Researcher: We start from a 68-residue minibinder against Golgi phosphoprotein 3 (GPP34) from an unclassified Streptomyces. The binding effects and poses discussed here all come from structure-based prediction; none has been measured.
Target sequence: MSGAALTLPEELLLLALDPVRGKPYCRGRFLEYGIAGAALAELELQGWIAEERGRVVVVKPLDPPDPLLAVFLRSLPPAGKGRSGSGVPARRWVRRSARQAEGLYLDALVERGVLRRETRRSGGHGRLRWRNTAATPSRGPRRYGPAHASRTHP
Starting binder: MTLEEAGDAAQAAADNTDDPRKKALYESLALGQFLFENPTEDDGDPEVKTPEKEAANALMIMESIRRL

In silico complex, binder last:
């Protein structure tokens, strides 16, 4: 809604999906770590956390508008003025968060309309499309659909 | 290519870009390789995927980042 731009973990996940096949090629620990690391990087770039010598600390007492970033931010110790030297080693956080991060972002992107989950893959016609994050009203006509999928390849 | 080689390439790409978003994406790939190669008890049960598939995915991602 506010901004509608993809976050880094969303971008990374979309880059990891084959646009022709519409599915992740490599669902494994490597990609999971990457997505979780991208979530931390997004939090840092947006100014919700700061890195101090490999540790991350929360620096804003508010939640990001992005729901998954908010979930991840809440998994960190809250912004406390008295917690100098606290914070979580970034590597540990990534290890602990990685198993869930990929699936959460796949689900979020489908829910936001950026990805469409196609449980029927007729002849491999599944197709992922990047969409803006206007997840509410279907203003304007939906120009995607089976017609495009059936026309892509014989 | 090995996953280690893909991670090294990702770090090199990160070092060669001034775009903070591209840099972060590349560094996330390098971090992923490092953590994958250095497992700890925090990782839980190992997921057995061939490193070749992980490396192939990393290459596809790096190519796509380059085009951003």
């Amino acid at each position: 809604m506010s901004g509608a731009a993809l976050t880094l973990p969303e971008e990374l996940l979309l880059l990891a999906l084959d646009p022709v096949r519409g599915k992740p090629y490599c669902r494994g620990r490597f990609l999971e770590y990457g997505i979780a690391g991208a979530a931390l990087a997004e939090l840092e770039l947006q100014g919700w956390i700061a890195e101090e010598r490999g540790r991350v600390v929360v620096v804003k007492p508010l939640d990001p508008p992005d729901p998954l970033l908010a979930v991840f931010l809440r998994s960190l110790p809250p912004a406390g003025k008295g917690r100098s030297g606290s914070g979580v080693p970034a590597r540990r956080w990534v290890r602990r968060s990685a198993r869930q991060a990929e699936g959460l972002y796949l689900d979020a992107l489908v829910e936001r309309g950026v990805l469409r989950r196609e449980t029927r893959r007729s002849g491999g016609h599944g197709r992922l499309r990047w969409r803006n994050t206007a997840a509410t009203p279907s203003r304007g006509p939906r120009r995607y659909g089976p017609a495009h999928a059936s026309r892509t390849h014989p | 290519m090995t996953l280690e080689e893909a991670g090294d390439a990702a770090q090199a790409a990160a070092d060669n870009t001034d775009d903070p978003r591209k840099k972060a994406l590349y560094e996330s790939l390098a971090l992923g390789q490092f953590l994958f190669e250095n497992p700890t008890e925090d990782d839980g049960d190992p997921e057995v995927k061939t490193p070749e598939k992980e490396a192939a995915n990393a290459l596809m991602i790096m190519e796509s980042i380059r085009r951003l």
How does that starting design sit?

Modeller: Its second and third helices carry most of the interface, with a loop between them. On helix 2, the binder's L35 and F36 lie against the target's Y33, with R91, V94 and R95 around L35 and R29 and F30 around F36. R21 pairs with the target's acids E11 and E42. In the loop, D43 forms a salt bridge with R95. On helix 3, I61 rests on the target's L15 and A16. This is the first baseline.

Researcher: Trial 1 is L35->Q + K49->R. L35 sits on the target's Y33, R91, V94 and R95, while K49, in the loop, has no steady partner. How would you classify the effect on affinity: enhancing, neutral or detrimental?

Modeller: Detrimental, by prediction, so the baseline stays. Q35 now hydrogen-bonds to the target's R29, R49 reaches the backbone of R27, and the pose shifts. A likely reason is that a polar side chain replaces a greasy one beside Y33 and V94.

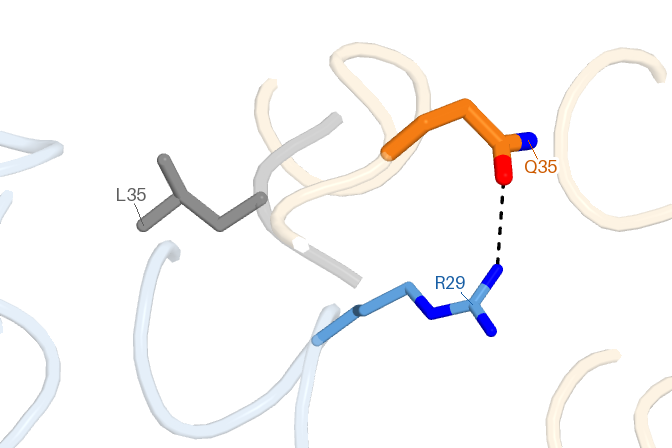
L35->Q near the target's R29, with the old side chain in gray, the new one in orange and the target in blue. Each close-up shows one of several predicted models, with close polar atoms joined by dashes; the text counts only contacts that most of the models share.

Researcher: Trial 2 is T40->A + I61->V. T40 touches the target's R95 from the loop, and I61 covers L15 and A16 from helix 3. Does this leave the binder binding any differently from the baseline?

Modeller: Yes, more weakly, the model predicts, and neither swap is kept. A40 has no steady contact, and V61 keeps A16 but loses L15. The smaller side chains probably fill the interface less well, though the trial can't say which one matters.

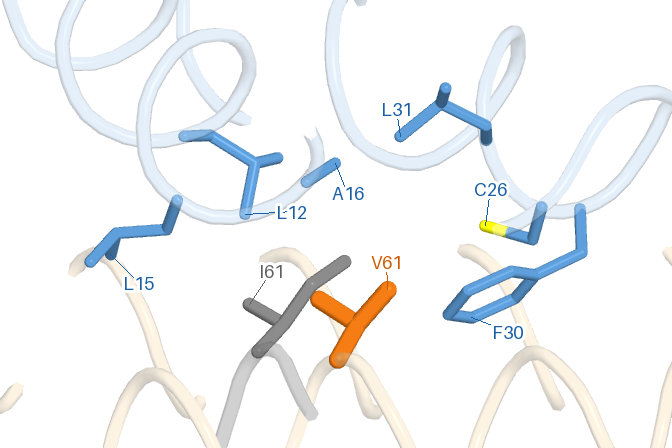
I61->V beside the target's L12, L15, A16, C26, F30 and L31.

Researcher: Trial 3 is L29->Q + F36->M + E54->D + A58->H. All four old residues meet the target's F30; F36 also touches R29 and Y33, and E54 touches C26. Does predicted binding rise?

Modeller: No, it is predicted to fall, and the baseline holds. M36 keeps its predecessor's neighbours, D54 loses its contacts, and Q29 and H58 make only marginal ones. Polar Q29 may suit greasy F30 poorly, but four swaps came together.

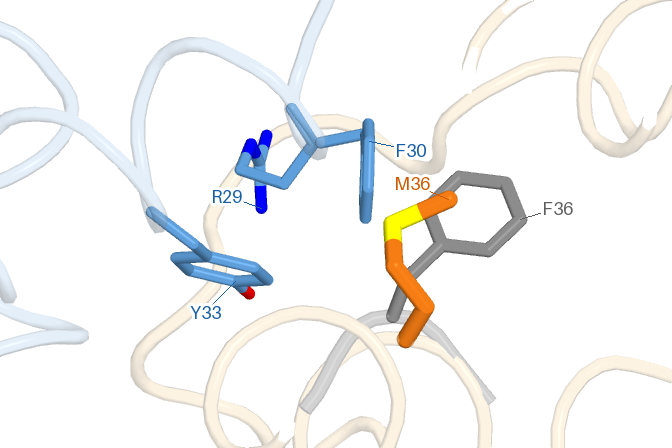
F36->M among the target's R29, F30 and Y33.

Researcher: Trial 4 is L35->S + E47->D. L35 has the same neighbours as before, and E47 only grazes the target's G28 and R29. What verdict would you give?

Modeller: Unfavourable; predicted binding goes down, and the baseline is unchanged. S35 touches R29 and Y33 but no longer R91, V94 or R95, D47 makes only a glancing contact with R27, and the pose shifts. Serine is probably too small and polar to replace leucine here.

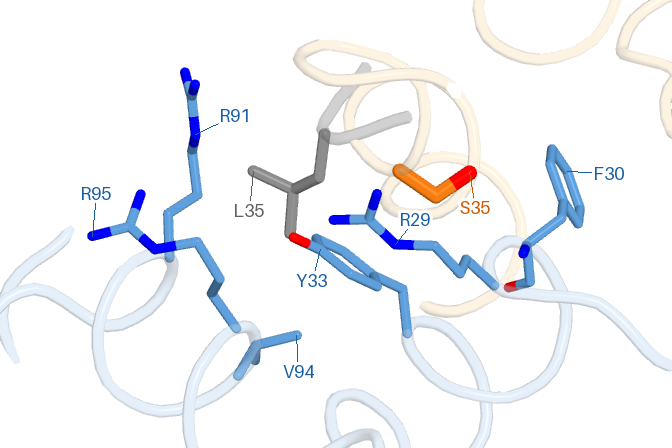
L35->S with the target's R29, F30, Y33, R91, V94 and R95.

Researcher: Trial 5 is F36->Y + E54->D. F36 lies on the target's R29, F30 and Y33, and E54 on C26 and F30. Does this bring about stronger binding than the baseline's?

Modeller: Yes, much stronger binding is predicted, and both swaps carry forward into a new baseline. Y36 keeps the same neighbours, while D54 keeps F30 and gives up C26. Tyrosine retains the aromatic ring and adds a polar hydroxyl, which may help, but the contacts don't explain so large a gain or separate the two swaps.

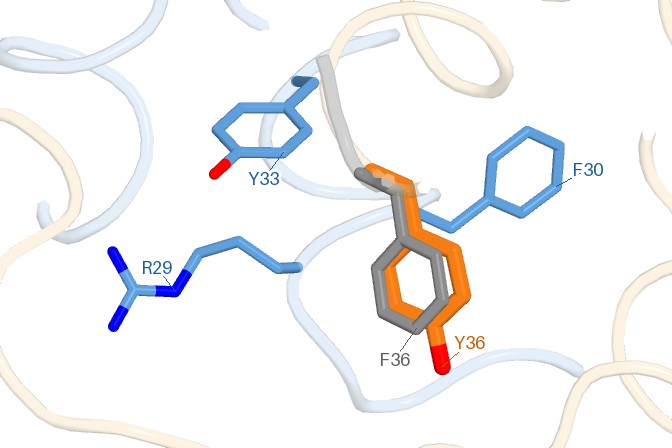
F36->Y against the target's R29, F30 and Y33.

Researcher: Trial 6 is R21->E + F34->L. In the new baseline, R21 forms a salt bridge with the target's E42, hydrogen-bonds to the backbone of L6 and touches L8. F34 lies on R91. Is this likely to strengthen binding?

Modeller: No, it probably weakens it, according to the prediction, so both swaps are dropped. E21 still touches L8 but now sits near the target's E11, and L34 has only a slight contact with R91. Repulsion between like charges at position 21 is a plausible cause.

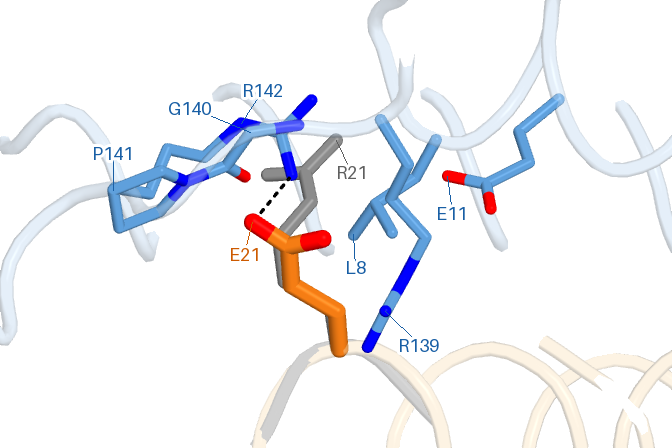
R21->E near the target's L8, E11, R139, G140, P141 and R142.

Researcher: Trial 7 is L31->Y + Q33->S + A58->I + M60->F. L31 touches the target's V94, Q33 and A58 meet F30, the first only lightly, and M60 touches Y25. Enhancing, neutral or detrimental?

Modeller: Detrimental, as predicted, and the baseline stands. Y31 even gains R91, including a hydrogen bond to its backbone, and the other three keep their old partners. The contacts don't account for the loss.

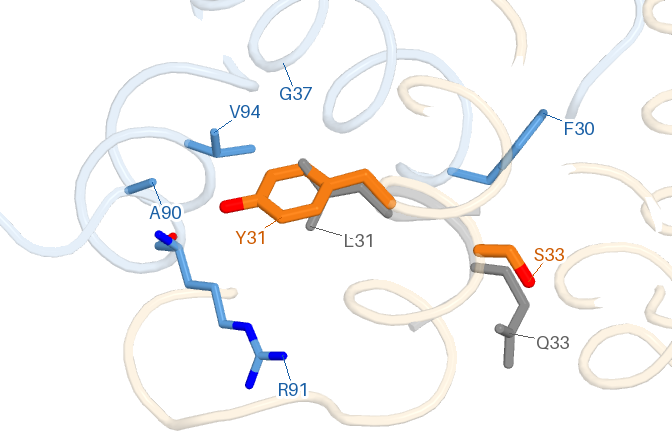
L31->Y + Q33->S near the target's F30, G37, A90, R91 and V94.

Researcher: Trial 8 is Y36->M + I61->T. Y36 covers the target's R29, F30 and Y33, and I61 covers L15 and A16. Would the binder bind any differently?

Modeller: Yes, far more weakly in the prediction, so Y36 and I61 remain. M36 touches the same residues, T61 keeps only L15, and the backbone hydrogen bond from the binder's L35 to R95 disappears. Losing the aromatic ring at 36 and greasy bulk at 61 may both contribute.

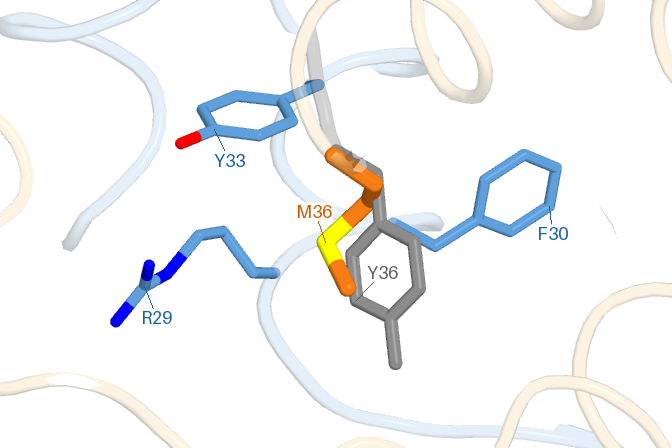
Y36->M with the target's R29, F30 and Y33.

Researcher: Trial 9 is L35->P + P39->E + N57->R + L68->F. L35 has its usual neighbours plus that backbone bond to R95. P39 only brushes R95, N57 touches the target's Y25 and C26, and L68 touches E11 and L15. Does binding rise?

Modeller: No, it falls a long way in the prediction, and nothing is kept. E39 gains a salt bridge with R29, R57 keeps C26, and F68 keeps both partners, yet P35 makes only faint contact and the pose shifts. Proline tends to disrupt helices, and position 35 is in one, so that is the likeliest culprit.

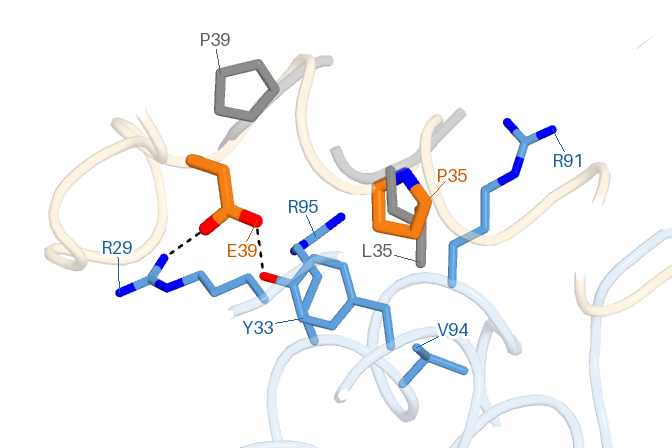
L35->P + P39->E around the target's R29, Y33, R91, V94 and R95.

Researcher: Trial 10 is G32->A + E37->Q + K49->P + L59->H. G32 just grazes the target's F30, Y33 and G34; the other three have no steady contact. What is the verdict?

Modeller: Favourable; predicted binding goes up, and all four swaps join the baseline. A32 now rests on F30 and Y33, and H59 on Y25, while Q37 and P49 still touch nothing steadily. Alanine's added methyl may help cover the aromatic pair, but no single swap can be credited.

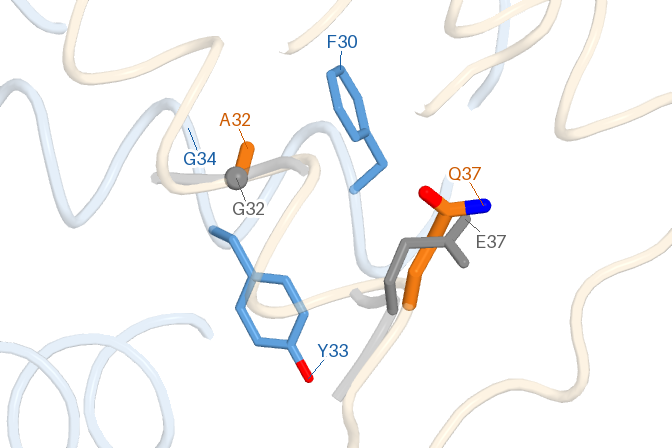
G32->A + E37->Q near the target's F30, Y33 and G34.

Researcher: Trial 11 is S28->M + L35->A + D45->L + E47->Q. S28 hydrogen-bonds to the backbone of the target's A38, and L35 is placed as before. D45, through its own backbone, and E47, through its side chain, both hydrogen-bond to R29. Is binding stronger than the baseline's?

Modeller: No, binding weakens greatly in the prediction, and the baseline stays. M28 spreads over L12, G34, G37 and A38, A35 loses R95's side but keeps its backbone bond, L45 moves to R95, and Q47 has little contact. The pose shifts too. Removing two negative charges near arginines is one likely cost.

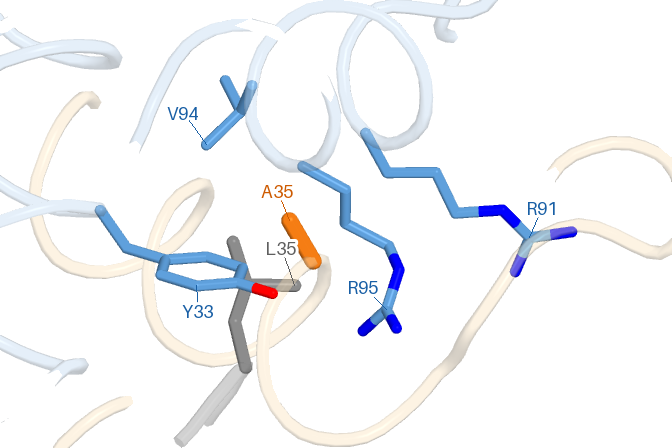
L35->A with the target's Y33, R91, V94 and R95.

Researcher: Trial 12 is T40->W + A56->F. T40 touches the target's R95, and A56 touches C26. Is this likely to strengthen binding?

Modeller: No, it is probably neutral by prediction, and the baseline is retained. W40 has no steady contact, while F56 stays on C26. Position 40 may simply matter little, since losing its contact with R95 brings no clear penalty here.

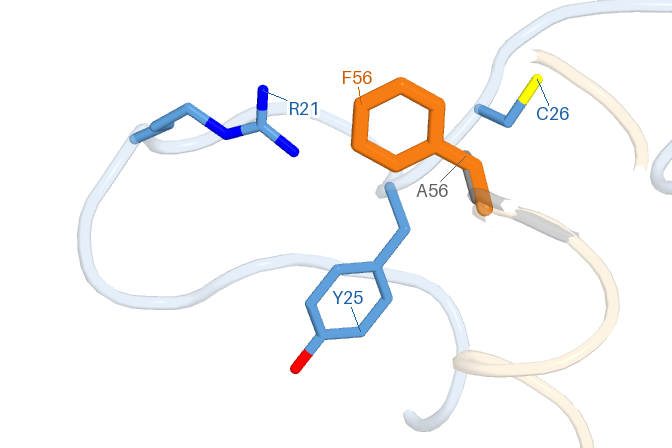
A56->F near the target's R21, Y25 and C26.

Researcher: Trial 13 is A24->Q + F34->W + D43->V + E47->S. A24 lightly meets the target's L8, A41 and L45, and F34 lies on R91. D43 forms a salt bridge with R95 and hydrogen-bonds to Y33 and, through its backbone, R29. E47 bonds to R29's backbone. How would you classify it?

Modeller: Strongly detrimental, by prediction, so all four are discarded. Q24 settles on its neighbours and W34 keeps R91, but V43 and S47 have no steady contact. The probable reason is the loss of two acids from an arginine-rich edge.

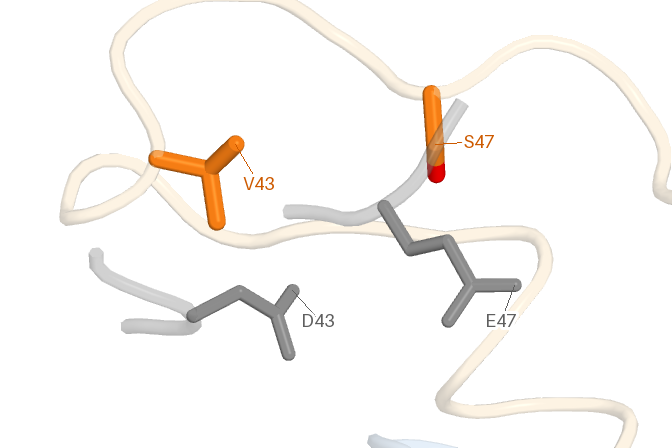
D43->V + E47->S, drawn without target residues.

Researcher: Trial 14 is L35->Y + D43->W + P46->D + M60->W. L35 and D43 have the partners already described, and P46 brushes the target's R29. M60 now nestles among L12, A16, Y25, F30 and L31. Does the binder bind differently?

Modeller: Yes, more weakly, the prediction says, and the baseline survives. Y35 keeps its side-chain neighbours but not the backbone bond to R95. W43 keeps only Y33, D46 touches nothing steadily, and W60 adds C26. Losing D43's charge opposite R95 fits the drop, though other swaps may share in it.

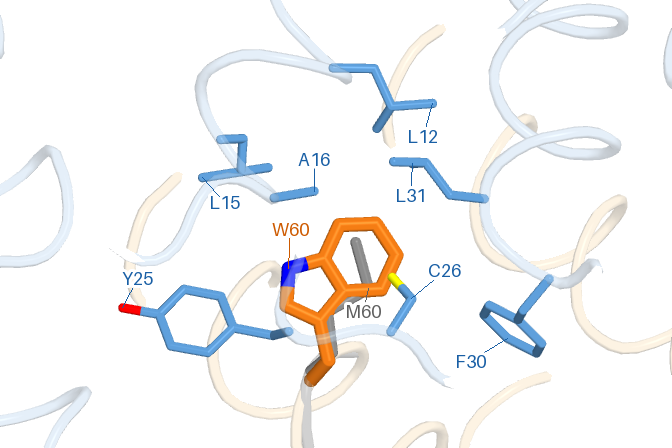
M60->W among the target's L12, L15, A16, Y25, C26, F30 and L31.

Researcher: Trial 15 is L35->G + D42->P + D43->E + R67->N. L35 and D43 are as before, D42 forms salt bridges with the target's R92 and R96, and R67 touches L15. Does binding rise?

Modeller: No, it drops sharply in the prediction, and no swap is kept. G35 only skims R29 and Y33, the other three new residues lack steady contacts, and the pose shifts. Glycine offers no greasy side chain, and P42 no charge, so both losses probably count.

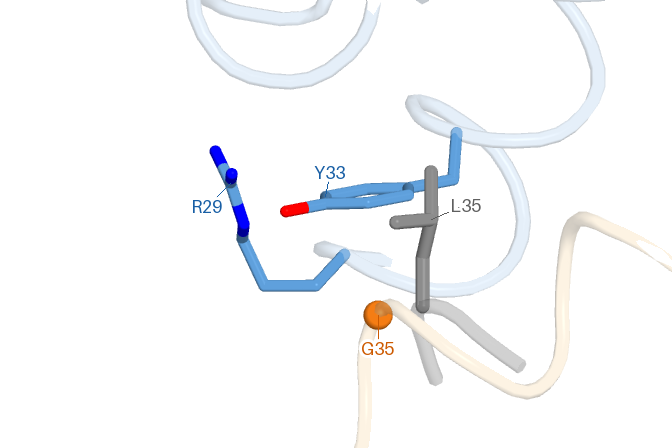
L35->G near the target's R29 and Y33.

Researcher: Trial 16 is S28->A + M60->F. S28 hydrogen-bonds to the backbone of the target's A38, and M60 sits in its greasy surroundings. What verdict does this get?

Modeller: Neutral; predicted binding is flat, and the baseline is left alone. A28 still touches A38 without the hydrogen bond. F60 gives up Y25 but takes on L15 and C26. One greasy side chain replacing another at 60 may explain the tolerance.

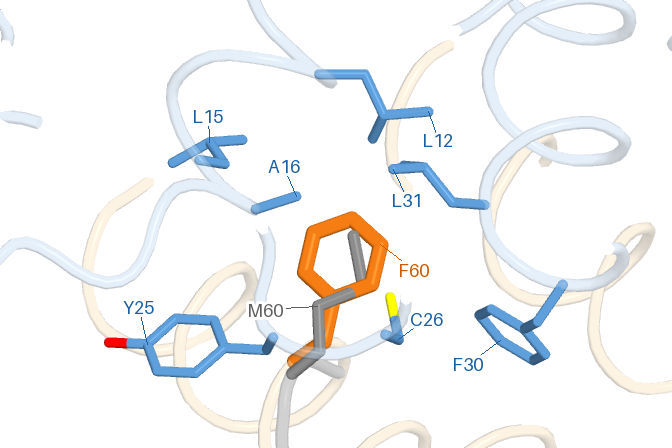
M60->F with the target's L12, L15, A16, Y25, C26, F30 and L31.

Researcher: Trial 17 is A32->M + P39->Q + A56->D + M60->K. A32 rests on the target's F30 and Y33, P39 brushes R95, A56 touches C26, and M60 is placed as before. Does this give stronger binding?

Modeller: No, far weaker binding is predicted, so the baseline remains. The pose is different: M32 meets L12, F30 and L31, Q39 grazes F30, and D56 and K60 find no steady partner. A charged lysine probably suits that greasy pocket badly.

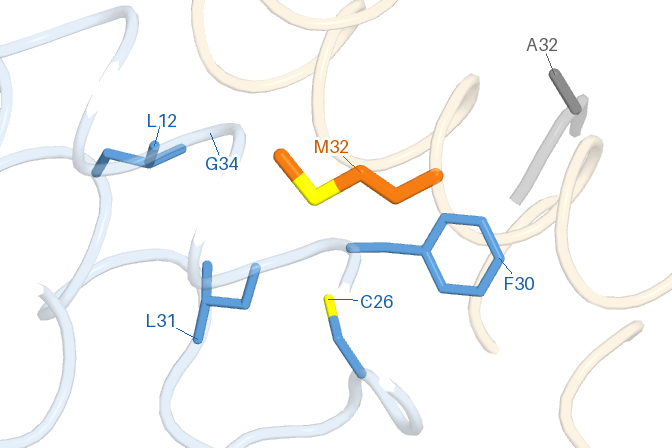
A32->M near the target's L12, C26, F30, L31 and G34.

Researcher: So which design finishes as the best?

Modeller: The baseline from trial 10, carrying F36->Y, E54->D, G32->A, E37->Q, K49->P and L59->H. It is predicted to bind far better than the start.
Final binder: MTLEEAGDAAQAAADNTDDPRKKALYESLALAQFLYQNPTEDDGDPEVPTPEKDAANAHMIMESIRRL

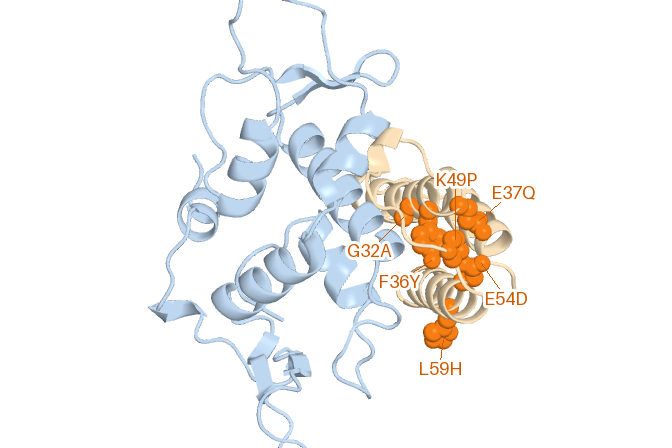
The whole final complex, with the target in pale blue, the binder in pale orange and the side chains that differ from the start as orange spheres.

Researcher: What does this target want from a binder?

Modeller: The predictions favor leucine at 35, against Y33, R91, V94 and R95. Glutamine, serine, proline, alanine, tyrosine and glycine all appear in weaker designs, though always with companion swaps. At 36 they favor an aromatic residue: tyrosine arrives with the largest gain, alongside E54->D, and methionine appears only in losing trials.

Position 60 wants a greasy side chain near L12, A16 and F30. Methionine serves, phenylalanine is tolerated in one trial, and lysine belongs to a steep loss. Keeping isoleucine at 61 looks sensible, as valine and threonine both accompany declines. Alanine at 32 comes with a gain, methionine there with a loss.

Charge should complement the target. Acids at 42, 43 and 47 suit its arginines, and arginine at 21 suits E11 and E42. Avoid reversing the charge at 21, stripping acids from the loop, or putting proline into helix 2 at 35. Positions 28 and 40 look more forgiving, since S28->A and T40->W each sit in a flat trial. Most swaps were tested in company, so these are leanings, not isolated effects.